Researcher: The target is a helix-hairpin-helix domain-containing protein from Halobellus: MTDAESDPAEQEIEGISGLGPTYNDRLAAAGIDTLGSLADSDPTDIAAAANVTENKAQDWIDRANELVREQRSTT

The starting binder is a nanobody: QVQLQESGGGLVQAGGSLRLSCAVSGIPASYAITYWYRQAPGKQRELVAIIASYYSTRYADSAKGRFTISRDNTKNTVYLQMDNLKPEDTAVYYCNAFARLRDYWGQGTQVTVSS

How does it sit?

Modeller: These structures and binding effects are model predictions, so experiments might show something different. Numbering runs sequentially along each chain.

The nanobody covers a mostly helical, acidic surface. In CDR1, Y31 rests on target P43, and I33 on target D62 and E66. In CDR2, S53 hydrogen-bonds to target D62. In CDR3, the R100 and L101 backbones hydrogen-bond to target N65. Binder Y35, N96, F98 and D103 surround target R69.

Researcher: What do A52Y in CDR2 and F98L in CDR3 do?

Modeller: Computed binding goes up, and this variant becomes the template, the best design so far. A52 only grazed target D62, whereas tyrosine lies against D62 and E66 and hydrogen-bonds to E66. L98 keeps contact with target N65 and R69 and adds E66. Tyrosine plausibly fills unused space, but neither replacement is isolated.

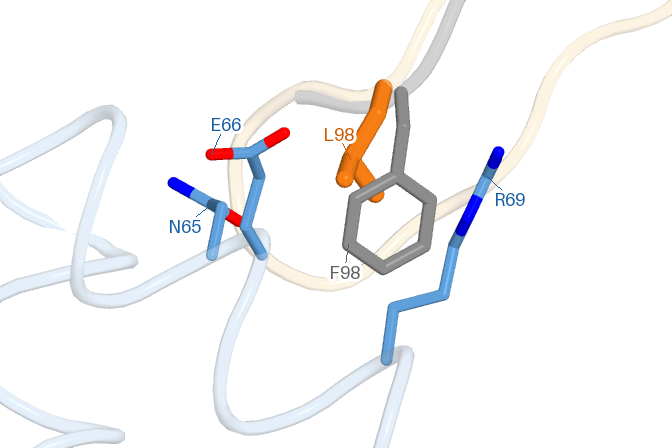
F98L beside target N65, E66 and R69, with the old side chain gray, the new orange and target residues blue. Each close-up shows one of several predicted models, with close polar atoms joined by dashes; the discussion ignores those that don't recur across predictions.

Researcher: And Y52F with S53Y, both in CDR2?

Modeller: Computed binding goes down sharply. Without its hydroxyl, position 52 loses the hydrogen bond to target E66, and its packing against D62 goes too. Y53 reaches target N55 and Q58 but gives up serine's side-chain bond to D62. The new contacts apparently cannot compensate.

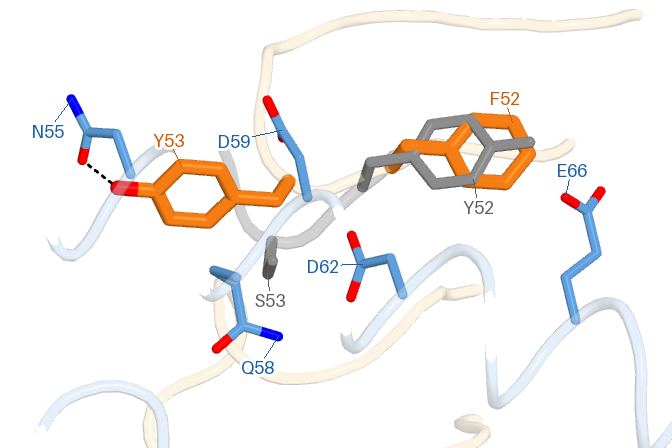
S53Y and Y52F with target N55, Q58, D62 and E66.

Researcher: What about A99F in CDR3?

Modeller: It sends computed binding up, so F99 joins the template. Alanine and phenylalanine both merely brush target N65, leaving the gain unexplained.

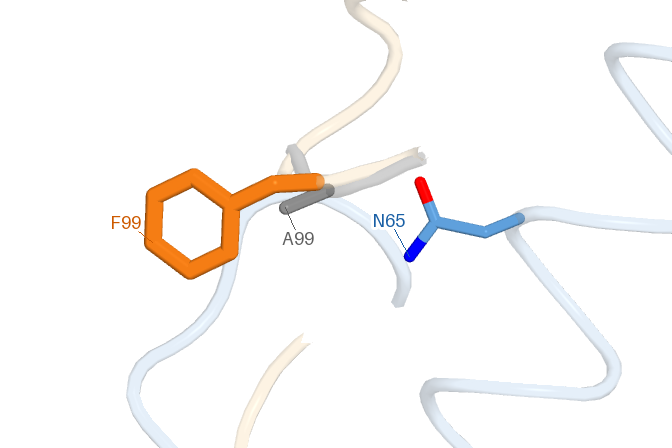
A99F with target N65.

Researcher: S30N in CDR1?

Modeller: Computed binding holds about level, and the template keeps S30. Either residue sits at the interface's edge, scarcely meeting target Q58.

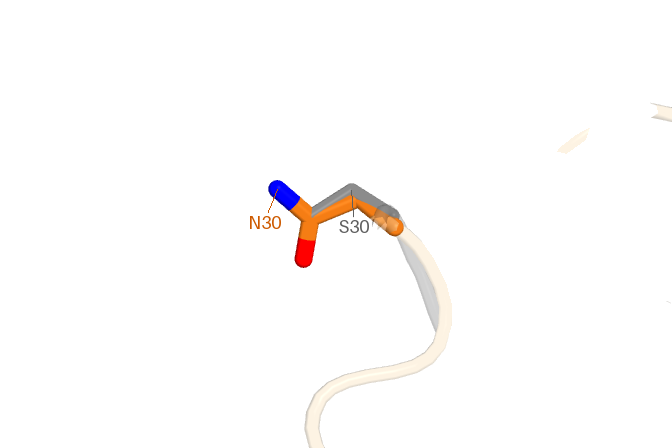
S30N, with no target residue near enough to draw.

Researcher: How about Y35L in CDR1 with R100Y in CDR3?

Modeller: That pair takes computed binding far down. The shorter leucine hardly reaches target R69, where tyrosine packed. Y100 still meets target D40, but the backbone bond to N65 disappears, and binder Y31 leaves target P43. Either replacement could be responsible.

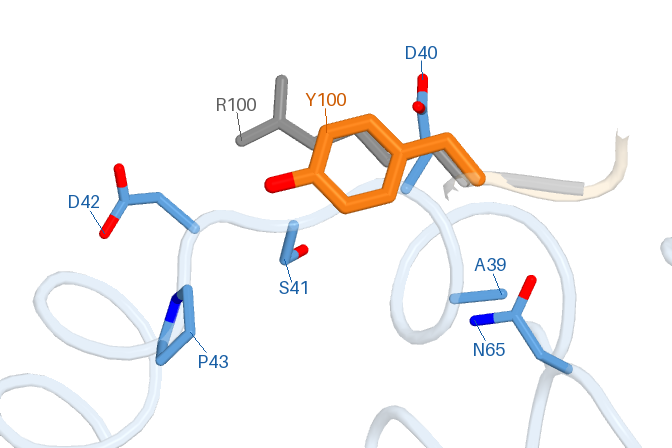
R100Y with target D40, P43 and N65.

Researcher: What happens with S30R?

Modeller: There is little change in computed binding, so S30 stays. Arginine makes no lasting target contact where serine skimmed Q58. A salt bridge appears between binder R100 and target D40, without evident benefit.

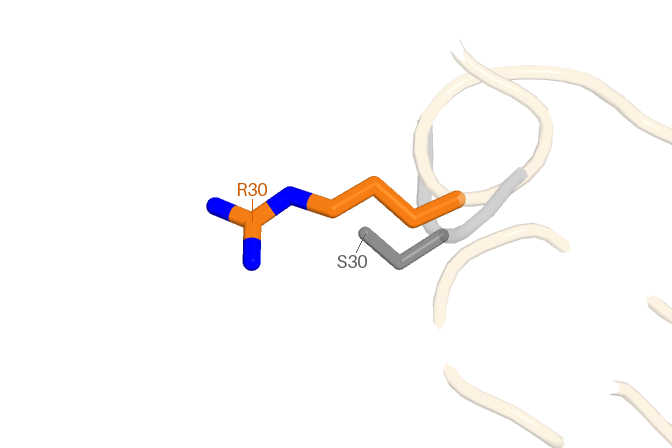
S30R, with no target residue within drawing distance.

Researcher: Take I33R and Y35W in CDR1, plus Y55R in CDR2.

Modeller: Computed binding goes down steeply. R33 trades packing against target E66 for a salt bridge, while binder Y52 loses its hydrogen bond to that glutamate, perhaps through competition. W35 still lies against target R69, but binder Y37 loses its bond there. Binder position 55 has no stable contact either way. Adding positive charge near an acidic surface is evidently not enough.

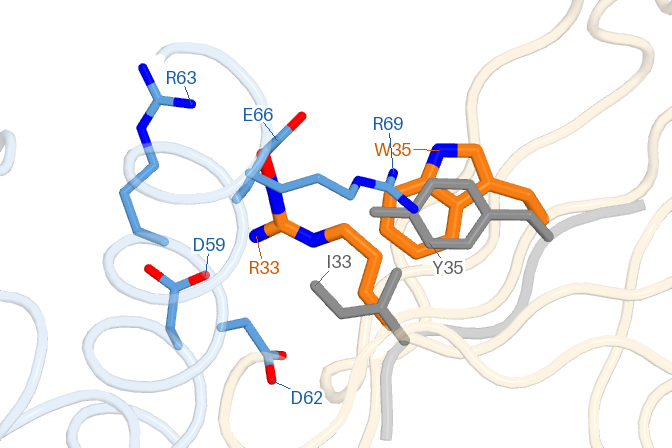
I33R and Y35W with target D62, E66 and R69.

Researcher: What of Y31K in CDR1 with Y52L and S53L in CDR2?

Modeller: Computed binding goes a long way down, and no reliable pose emerges. In the template, Y31 rests on target P43 and Q58, Y52 hydrogen-bonds to target E66, and S53 to target Q58 and D62. Leucine side chains cannot supply those bonds, which may contribute.

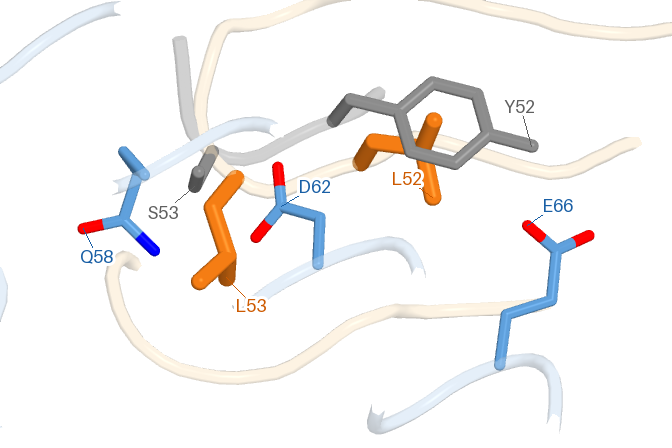
S53L and Y52L with target Q58, D62 and E66.

Researcher: And Y35K alone?

Modeller: This replacement brings computed binding down. Tyrosine lay against target R69, while lysine finds no consistent partner, and binder Y37 and N96 lose their hydrogen bonds to R69. A ring probably suits that arginine's flat charged group better than another positive charge does.

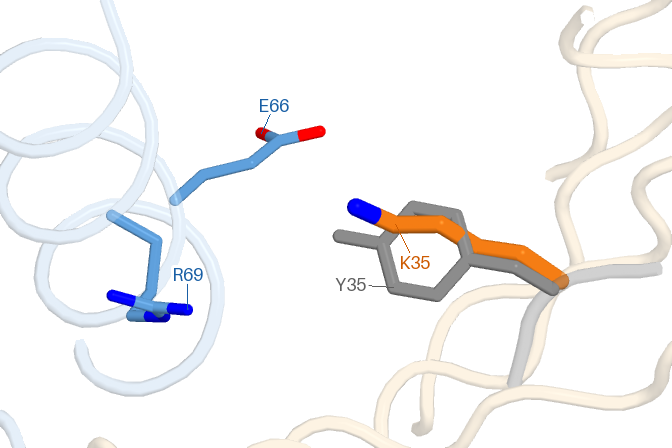
Y35K with target E66 and R69.

Researcher: How do Y31H, I33V and Y52N fare together?

Modeller: Computed binding goes down. Each side chain shrinks: H31 keeps target P43 but loses Q58, V33 keeps target D62 but loses E66, and N52 only grazes target D59 and D62, with no bond to E66. Reduced reach is a likely cause, though the individual effects are inseparable.

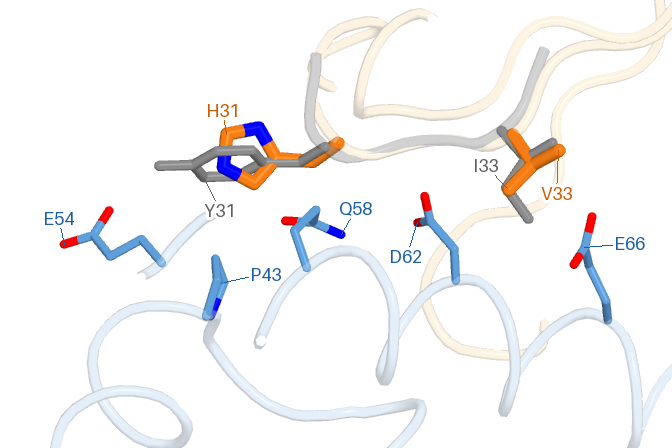
Y31H and I33V with target P43, Q58, D62 and E66.

Researcher: Y55N in CDR2 with R100A in CDR3?

Modeller: Here too, computed binding goes down. A100 preserves the packing against target D40 and the backbone bond to N65, and binder position 55 still lacks a regular partner. Binder Y54 loses its hydrogen bond to target N55. Removing positive charge near target D40 might also matter, but the contacts don't settle it.

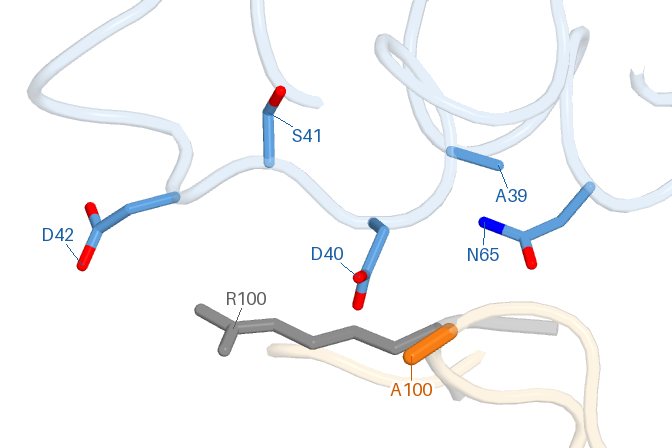
R100A with target D40, D42 and N65.

Researcher: What about Y54G in CDR2 with R100F?

Modeller: Down goes computed binding, by a large margin. Glycine gives up tyrosine's packing and hydrogen bond with target N55, leaving faint contact with Q58 and D62. F100 stays against target D40 but loses the backbone bond to N65, as Y100 did, suggesting that a ring here shifts the loop.

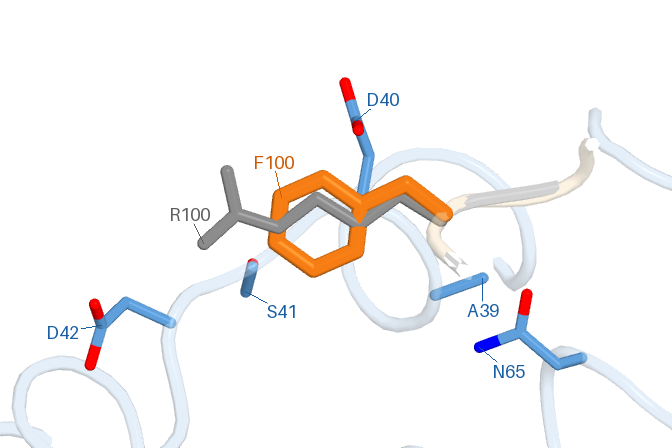
R100F with target D40, D42 and N65.

Researcher: Consider I33T in CDR1 with L98Y and L101P in CDR3.

Modeller: Computed binding goes down heavily, and the binder cannot be placed with confidence. The template's L101 nestles against target G36, A39 and V68, and its backbone bonds to N65. Proline lacks an amide hydrogen and constrains the backbone, so it could disrupt this. Altered packing at binder positions 33 and 98 might matter as much.

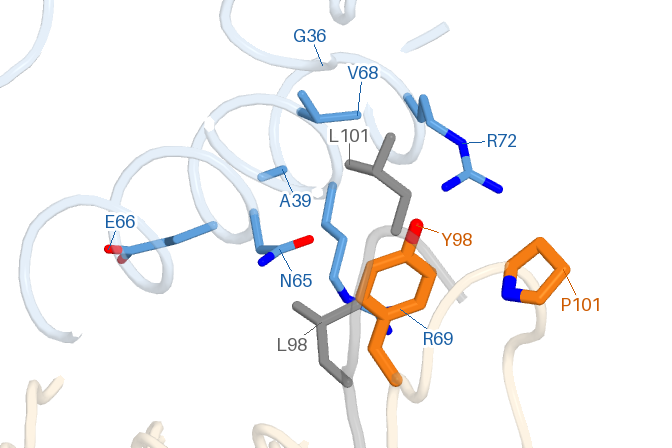
L98Y and L101P with target G36, A39, N65, V68 and R69.

Researcher: What does I33N do by itself?

Modeller: It drives computed binding far down. Asparagine stays against target D62 and hydrogen-bonds to its backbone, but isoleucine's contact with E66 is lost, and binder Y52 comes off D62. Nonpolar packing against the carbon portions of these acidic side chains seems worth more than the added bond.

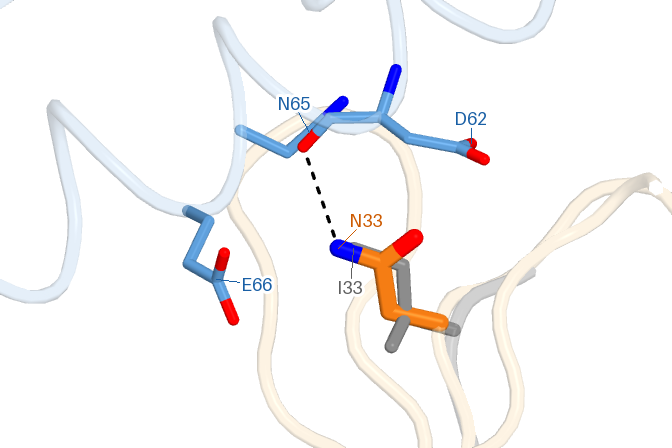
I33N with target D62, N65 and E66.

Researcher: And Y31R, S53G and D103G, one in each CDR?

Modeller: Computed binding goes up, and all three enter the template. R31 keeps tyrosine's packing against target P43 and Q58 and adds a salt bridge to D42. G53 sheds serine's side-chain bonds but retains the backbone bond to target D62. Binder Y54 gains a backbone bond there and contact with target D59, while losing its bond to N55. G103 gives up the salt bridge to target R69. The new charge pair or a closer CDR2 fit may outweigh the losses, but no replacement can be credited alone.

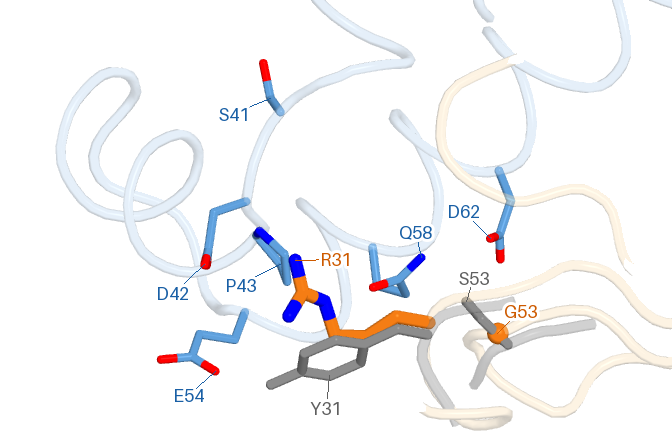
Y31R and S53G with target D42, P43, Q58 and D62.

Researcher: What about I33Y in CDR1?

Modeller: Computed binding goes down markedly, with no dependable pose. Isoleucine fits against target D62 and E66, and tyrosine may be too bulky for that space.

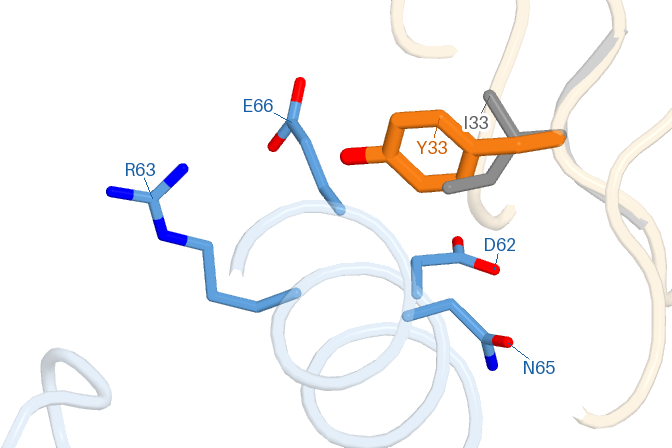
I33Y laid onto the earlier design's pose, with target D62, R63, N65 and E66.

Researcher: Which design comes out best overall?

Modeller: The one carrying Y31R, A52Y, S53G, F98L, A99F and D103G. Its computed binding is far above the start's, with a confidently predicted interface. Its sequence is: QVQLQESGGGLVQAGGSLRLSCAVSGIPASRAITYWYRQAPGKQRELVAIIYGYYSTRYADSAKGRFTISRDNTKNTVYLQMDNLKPEDTAVYYCNALFRLRGYWGQGTQVTVSS

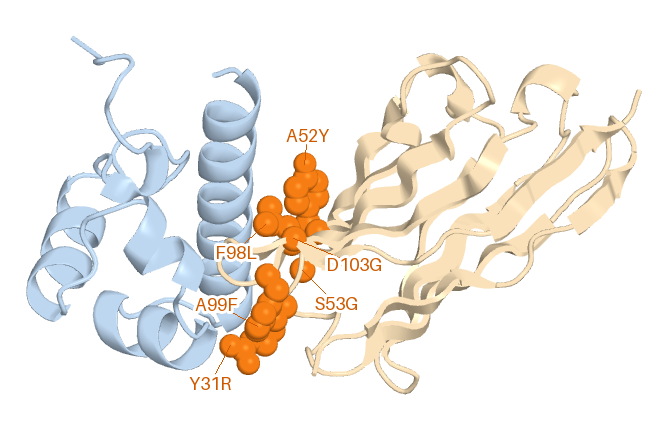
The final complex, with the target pale blue, the binder pale orange and side chains differing from the start as orange spheres.

Researcher: So what does this target want from a binder?

Modeller: Against target D62 and E66, the predictions favor nonpolar isoleucine at binder position 33 and a tyrosine at 52 that both packs and hydrogen-bonds. Around target R69, they favor binder Y35's ring, alongside polar N96 and nonpolar L98.

Combined replacements suggest, less firmly, arginine at 31 reaching target D42, a small residue at 53 and tyrosine at 54. They also favor keeping binder R100 and L101, whose backbones hold target N65 while the leucine meets A39 and V68. Binder F99 is favored for unclear reasons, and position 30 tolerates both replacements tried.

The predictions argue against polar or bulky residues at 33 and lysine at 35, and more tentatively against large residues at 53, rings at 100 and proline at 101. Positive charge appears to suit this acidic surface where it preserves the packing and hydrogen bonds around it.